# Side-chain replacements in an antibody Fv

The target is a putative pterin-4-alpha-carbinolamine dehydratase from Nitrososphaerota.

Target sequence: MEGALTRRLKVEEAKRMVARIRPWRLAGRYIYRSVKTRDFAEALKLLNRIARVAEEANHHPDVELGYGYLRLRLTTHDAGGLTVRDFSLAERVERVISLWSRGLRGRRRV

Starting Fv, numbered sequentially along each chain: VH: EVKLVESGGGLVKPGGSLKLSCAASGFTYDFDLYSWVRQTADKRLEWVASIIPPPLTFYSGSVKGRFTISRDIARNILYLQMSSLRSEDTAMYYCARDLLDIYHLAYWGQGTLVTVSA VL: DVVVTQTPLSLPVSLGDQASISCRSSQSLLDRSGQDDLEWYLQKPGQSPKLLIYKGDKRASGVPDRFSGSGSGTDFTLKISRVEAEDLGVYYCFQIQHTPFTFGGGTKLEIK

In silico complex, binder last:
Amino acid sequence: MEGALTRRLKVEEAKRMVARIRPWRLAGRYIYRSVKTRDFAEALKLLNRIARVAEEANHHPDVELGYGYLRLRLTTHDAGGLTVRDFSLAERVERVISLWSRGLRGRRRV
Amino acid sequence: EVKLVESGGGLVKPGGSLKLSCAASGFTYDFDLYSWVRQTADKRLEWVASIIPPPLTFYSGSVKGRFTISRDIARNILYLQMSSLRSEDTAMYYCARDLLDIYHLAYWGQGTLVTVSA
Amino acid sequence: DVVVTQTPLSLPVSLGDQASISCRSSQSLLDRSGQDDLEWYLQKPGQSPKLLIYKGDKRASGVPDRFSGSGSGTDFTLKISRVEAEDLGVYYCFQIQHTPFTFGGGTKLEIK
């Protein structure tokens, strides 16, 4: 049974919500986030920070990790598409990425 | 620490309008659920409206078409625009923040009193 | 509308007693992940309501472990293992599975 606050979002609803969490992008039944990092170790360290937030939320992204990059995608599998939970987690993850990126940019200006 | 402070209550005549405000201090997320809940003199609680920033708003049947919930995210203020007020809308109006499976803390304000009387 | 029925309406106790409050929903509150969209609130005299239990059985931060929630689907119980003076007030259950979201009528926990 689909809950009132956790139902699958309509396409137009998802489009409006993703516009509020740039740089996340909507494609199909997912929202996506790609992050460039210096190397593999940095990507892994960032992922570990994201994992804490995902575990607290009991909601988890699909992850691709490689040298110099981290790619995340979110969906709600048992809803067959996007729900509010995907956007709520994406916002929290984006805060982690933003704080991490600001720390790196401050150091790298030199 | 998040604090919620309601304002804008008062005495209005039936058919009148009133806009309630709820100022939230502290860090908040855009996609947390914000709600108005009202309490009548007999202590019964009634959910009025909820918002997750656009496009998601939810209303009780008793207020749909008359009340509008909105949020100024930049200023962290929740609003309830009330129109076509009736005597049964008389209540203490609370704003509240409920967490959609991410955080387990709910915050409630102190309430603001709305009295609808001839 | 989903009707949520609380019993009893008034629950007189002595300090140190165990207390039990029932909440029954006219429709199932299970979401598709198997969690219940049922919350419990306490309103102490002169205060706004405060969250005690969410998802049927999970304690909110700072809530003593003498409070426990149980049940699933349509039948839910809040138990207080040893009532303290700070526990007095009105308890409400609240369902957020079905719009409109609805509160129970309240249970007043008071001293005999």

Every structure and binding outcome here is a prediction, with no experimental measurement behind it.

1. Problem: What is your best estimate: does heavy Tyr29Leu strengthen, weaken or preserve binding? Solution: It weakens it, by this prediction. In CDR-H1, the tyrosine lies against target Glu91, Arg92 and Arg95, whereas the leucine mutant cannot be placed reliably on the target. A broad aromatic ring probably covers these long, charged helix side chains better than a small branched group. The starting design remains the parent sequence, on which the next mutant is built.

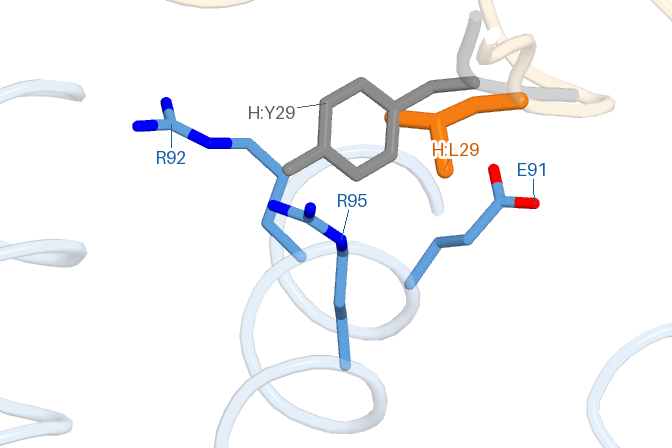
Heavy Tyr29Leu beside target Glu91, Arg92 and Arg95, with the old side chain gray, the new one orange and target residues blue. In every panel, a dashed line is a polar contact in that particular model; the text counts only contacts that most of the models share.

2. Problem: Hypothetically, would light Leu30Trp make this antibody worse at binding or better? Solution: Worse, as modelled. This CDR-L1 leucine has no consistent contact with the target, and the mutant's binding geometry is uncertain, so contacts do not explain the loss. Leucine stays.

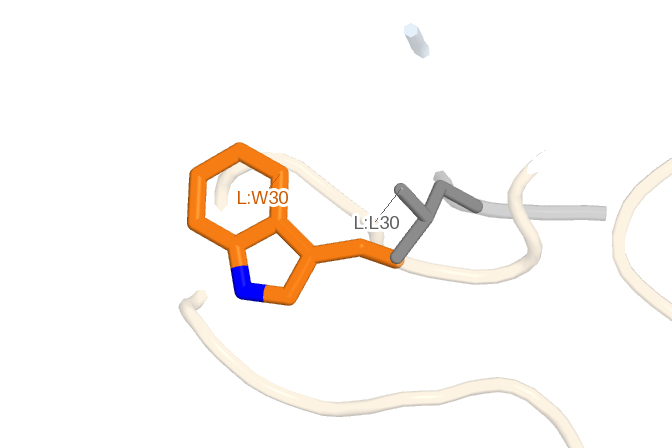
Light Leu30Trp, with no target residue near enough to draw.

3. Problem: Describe the change in predicted affinity resulting from heavy Phe58Val. Solution: Predicted affinity falls sharply. The CDR-H2 phenylalanine rests on Leu5, in the target's N-terminal loop, and with valine no dependable complex emerges. Valine is also hydrophobic, but is presumably too short to reach that leucine.

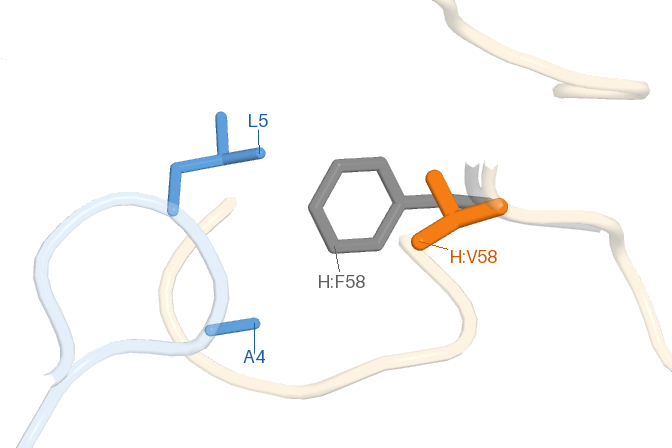
Heavy Phe58Val superimposed on the parent complex, near target Ala4 and Leu5.

4. Problem: Would you expect light Arg32Ser to strengthen, weaken or preserve binding? Solution: The computed binding weakens. This CDR-L1 arginine lies along target Glu2, Asp78 and Ala79 and hydrogen-bonds to the backbone of target Thr6. The serine mutant has no well-defined placement, suggesting that this partly acidic patch suits a long, positive hydrogen-bond donor.

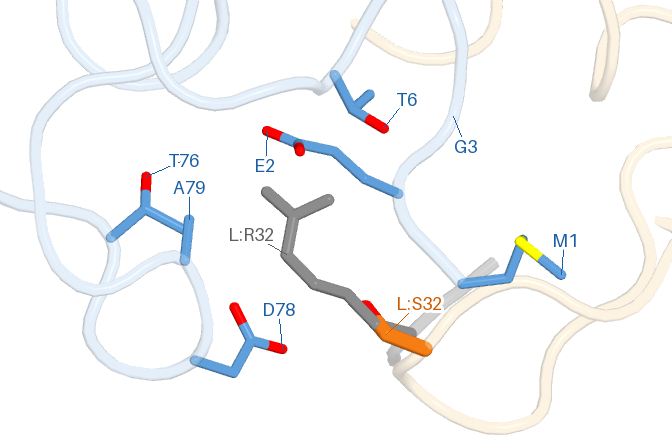
Light Arg32Ser overlaid on the parent complex, near target Glu2, Thr6, Asp78 and Ala79.

5. Problem: Suppose we make heavy Leu100Glu: is binding better or worse? Solution: Worse, by prediction. The CDR-H3 leucine touches target Leu5, while the mutant's position on the target is unresolved. Burying a carboxylate beside a nonpolar side chain would cost it its surrounding water, which may account for the result.

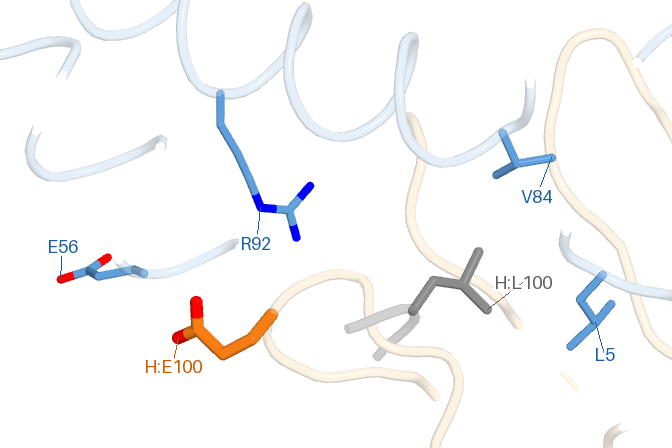
Heavy Leu100Glu overlaid on the parent complex, with target Leu5, Glu56, Val84 and Arg92.

6. Problem: What happens to predicted affinity with light Arg32Gly? Solution: Predicted affinity falls. Glycine has no side chain to reach target Glu2, Thr6, Asp78 or Ala79, and again the complex is uncertain. Added flexibility could contribute, but serine also loses ground, so the missing arginine is the simpler explanation.

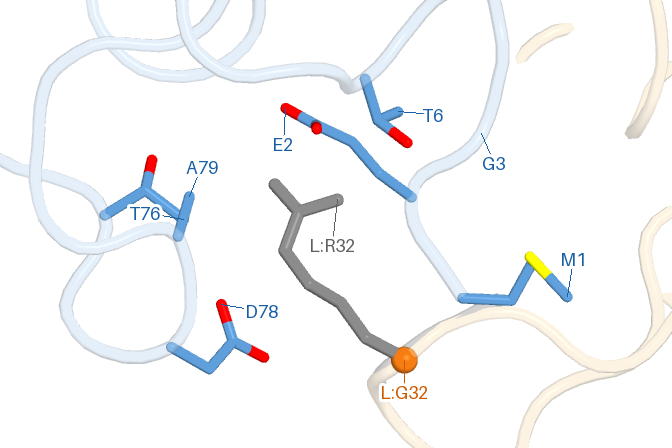
Light Arg32Gly superimposed on the parent complex, near target Glu2, Thr6, Asp78 and Ala79.

7. Problem: Could you estimate whether heavy Leu33Phe strengthens, weakens or preserves binding? Solution: It weakens it greatly, by this prediction. This CDR-H1 leucine also meets target Leu5, and the phenylalanine mutant finds no convincing fit. Both side chains are hydrophobic, so shape is the likely problem: a rigid ring may crowd the space that leucine fills. The parent sequence is still the starting design.

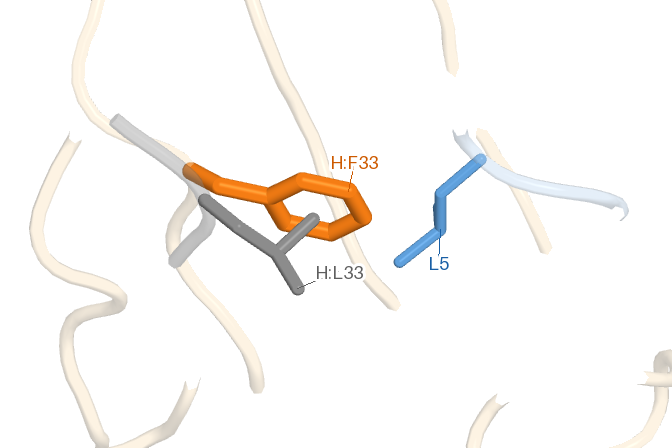
Heavy Leu33Phe overlaid on the parent complex, beside target Leu5.

8. Problem: Would heavy Phe58Trp make the antibody a worse binder or a better one? Solution: Better, as modelled. Tryptophan keeps the phenylalanine's contact with target Leu5, although heavy Leu100 loses its hold on that residue and heavy Tyr103 comes away from target Arg92. Valine, phenylalanine and tryptophan rank in order of size, which suggests that a wider surface here covers the target leucine more fully. Heavy Trp58 enters the parent sequence.

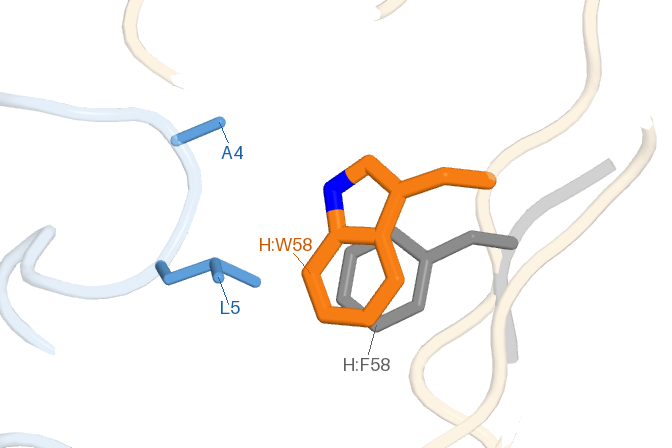
Heavy Phe58Trp beside target Ala4 and Leu5.

9. Problem: Describe how predicted affinity responds to heavy Asp101Ile. Solution: Predicted affinity rises. The CDR-H3 aspartate sits against target Ala57, whereas isoleucine reaches target Leu5 and Arg85. A nonpolar side chain is easier to bury than a charged one, and can plausibly nestle against both leucine and the hydrocarbon stem of arginine. Heavy Ile101 is carried forward.

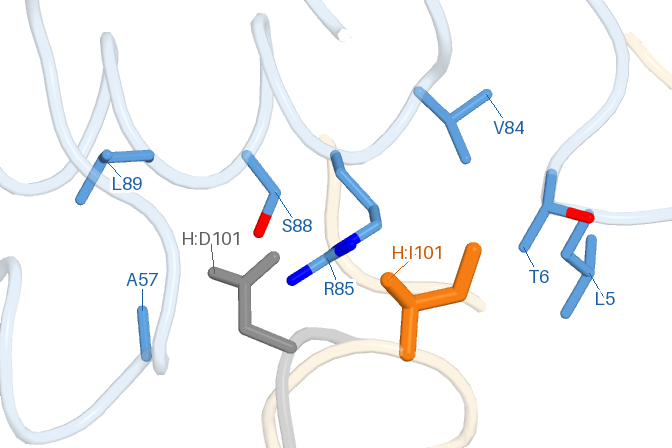
Heavy Asp101Ile among target residues including Leu5, Ala57 and Arg85.

10. Problem: By your estimate, does heavy Tyr29Lys strengthen, weaken or preserve binding? Solution: Predicted binding weakens greatly. Where tyrosine spans target Glu91, Arg92 and Arg95, lysine packs only against Glu91 and brings its positive charge close to Arg92. Nearby, heavy Phe31 trades target Arg20 for Ser88. Repulsion probably compounds the loss of the ring, and tyrosine stays.

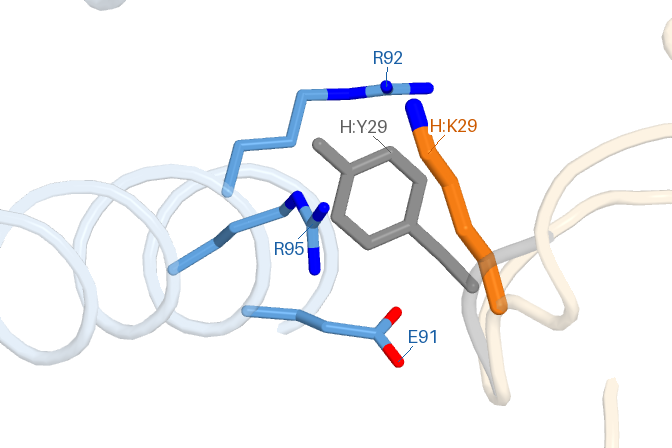
Heavy Tyr29Lys beside target Glu91, Arg92 and Arg95.

11. Problem: Hypothetically, is binding worse or better with heavy Pro55Val? Solution: Better, by prediction. This CDR-H2 proline touches target Arg16 in the starting design but has no lasting contact in the current parent sequence. Valine meets target Glu13 and Arg16, and neighboring heavy Leu56 gains target Leu9. Releasing proline's backbone constraint may let the loop settle against the helix. Heavy Val55 joins the parent sequence.

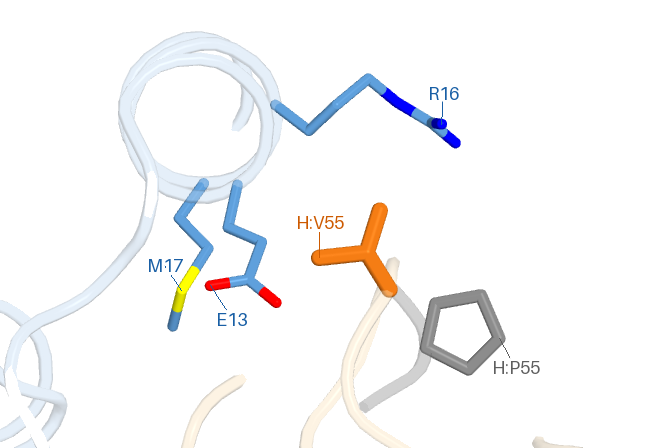
Heavy Pro55Val near target Glu13, Arg16 and Met17.

12. Problem: How does predicted affinity change with heavy Pro54Asn? Solution: Predicted affinity falls. This CDR-H2 proline fits against target Arg16, Met17 and Arg20, whereas asparagine only grazes Arg16. New contacts from heavy Phe31 to target Ser88 and from heavy Val55 to target Met17 do not compensate. The compact nonpolar ring seems to be a useful packing surface here, so adjacent prolines need to be judged separately.

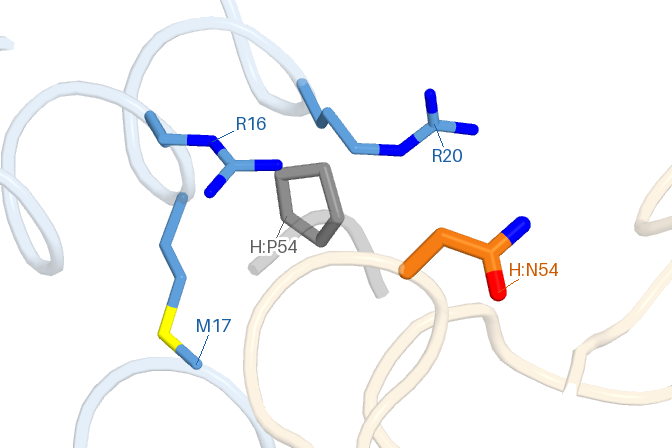
Heavy Pro54Asn near target Arg16, Met17 and Arg20.

13. Problem: Would you guess that light Thr99Ala strengthens, weakens or preserves binding? Solution: It roughly preserves it, by this prediction. Either side chain at this CDR-L3 position merely brushes target Ala4, which suggests that the threonine contributes little. Elsewhere, light Ile96 gains target Leu5, heavy Phe31 exchanges target Arg20 for Ser88, and heavy Leu56 loses target Met17. The replacement is not carried forward.

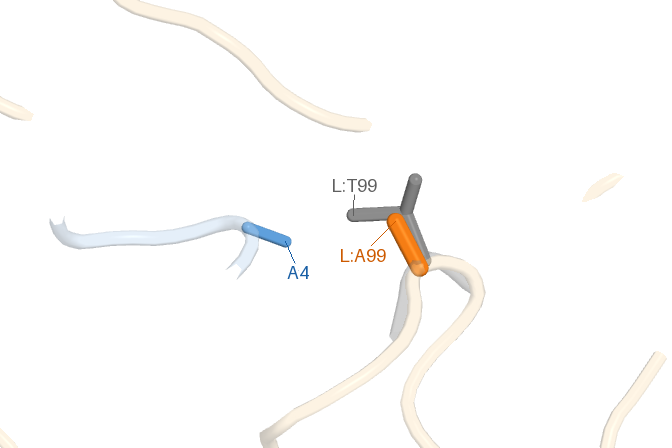
Light Thr99Ala beside target Ala4.

14. Problem: Imagine heavy Leu100Pro: would the antibody bind worse or better? Solution: Worse, as computed. In the current parent sequence the leucine has no persistent target contact, and proline only skims target Arg92, so the contacts offer little explanation. As glutamate is also unfavorable here, leucine may help to support the shape of CDR-H3.

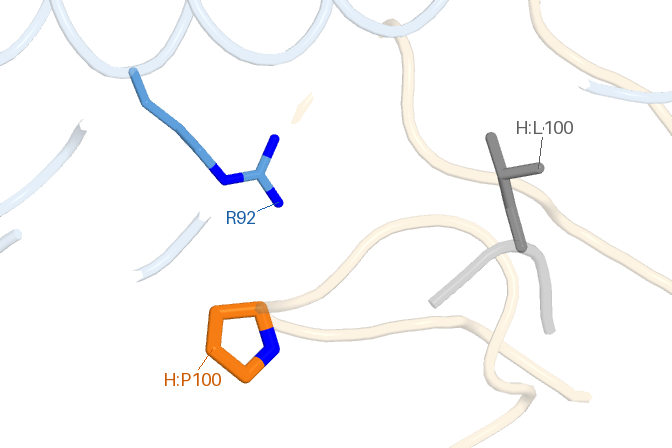
Heavy Leu100Pro near target Arg92, with the parent antibody superimposed on the mutant complex.

15. Problem: Describe the effect of heavy Ile101Asn on predicted affinity. Solution: Predicted affinity falls. Isoleucine's earlier contacts no longer hold consistently in this parent sequence, and asparagine has no stable partner either. Heavy Leu56 loses target Met17 and light Arg32 loses target Asp78, while heavy Phe31 and Tyr103 gain contacts with target Ser88, and heavy Trp58 with target Ala4. These mixed shifts give no clear cause. Isoleucine outperforms both aspartate and asparagine, so its nonpolar character may help indirectly, through the loop's conformation.

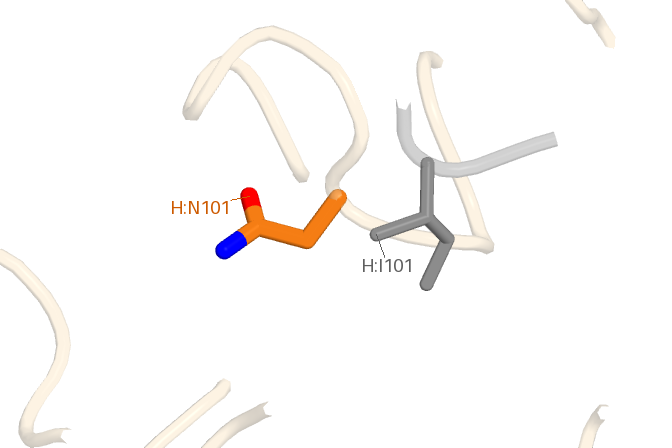
Heavy Ile101Asn, with no target residue near enough to draw.

16. Problem: What is your estimate for heavy Tyr29Asn: is binding strengthened, weakened or preserved? Solution: Weakened, by this prediction. Asparagine still touches target Glu91 and forms a hydrogen bond to target Arg95, as does the backbone of heavy Thr28. However, the ring's packing against target Arg92 and Arg95 disappears, along with the salt bridge from heavy Asp32 to target Arg92. New hydrogen bonds apparently cannot repay those losses, and the leucine and lysine mutants likewise point to the value of the ring.

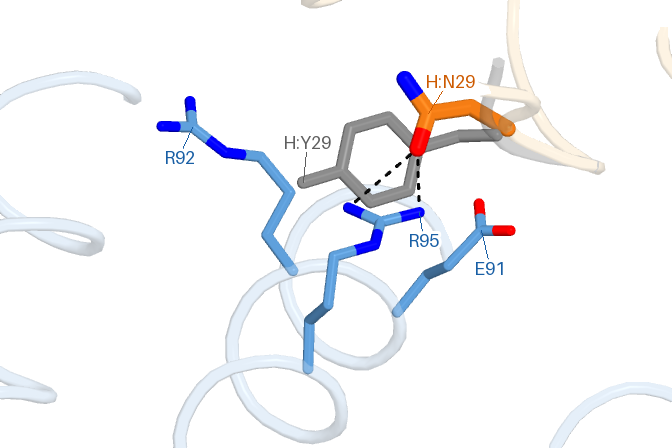
Heavy Tyr29Asn beside target Glu91, Arg92 and Arg95.

17. Problem: Hypothetically, would heavy Phe31Gly make binding worse or better? Solution: Far worse, as modelled. This CDR-H1 phenylalanine lodges among target Met17, Arg20, Ile21, Phe87 and Glu91, bridging helices. Glycine retains only the backbone hydrogen bond to target Glu91. The largely hydrophobic pocket is presumably left empty, and phenylalanine stays.

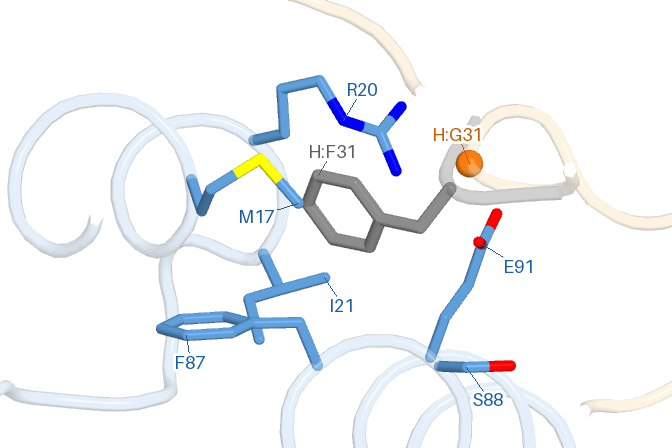
Heavy Phe31Gly among target Met17, Arg20, Ile21, Phe87, Ser88 and Glu91.

The best design overall is heavy Pro55Val + Phe58Trp + Asp101Ile, with the light chain unchanged. It is predicted to bind far better than the starting design, and its interface is modelled with confidence.

Final sequence: VH: EVKLVESGGGLVKPGGSLKLSCAASGFTYDFDLYSWVRQTADKRLEWVASIIPPVLTWYSGSVKGRFTISRDIARNILYLQMSSLRSEDTAMYYCARDLLIIYHLAYWGQGTLVTVSA VL: DVVVTQTPLSLPVSLGDQASISCRSSQSLLDRSGQDDLEWYLQKPGQSPKLLIYKGDKRASGVPDRFSGSGSGTDFTLKISRVEAEDLGVYYCFQIQHTPFTFGGGTKLEIK

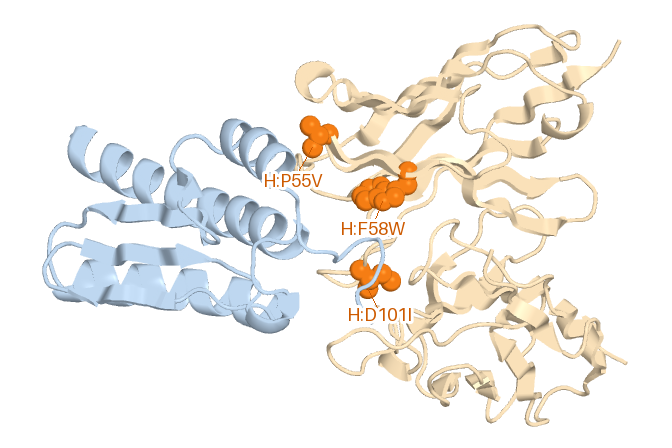
The whole final complex, with the target pale blue, the antibody pale orange and the side chains of heavy Val55, Trp58 and Ile101 as orange spheres.

What, then, does this target want from a binder? Along its helices, the predictions favor aromatic rings from CDR-H1: heavy Phe31 in the pocket around target Met17, Ile21 and Phe87, and heavy Tyr29 across target Glu91, Arg92 and Arg95. Heavy Asp30 and Asp32 add salt bridges to target Arg20 and Arg92 respectively, though no mutant tests them directly. Near target Arg16, the preference is for compact nonpolar residues, heavy Pro54 and Val55.

Around target Leu5, the predictions favor hydrophobic side chains of particular sizes, with a large tryptophan at heavy 58 but leucine at heavy 33. They also favor light Arg32 reaching toward target Thr6 and Asp78, and nonpolar heavy Leu100 and Ile101, whose roles may be indirect. Light 99 tolerates alanine.

The predictions argue against removing the interface's aromatic rings, shortening light Arg32, placing lysine at heavy 29 beside target Arg92, putting bulky rings at heavy 33 or light 30, and introducing polar side chains at heavy 54, 100 or 101 or proline at heavy 100.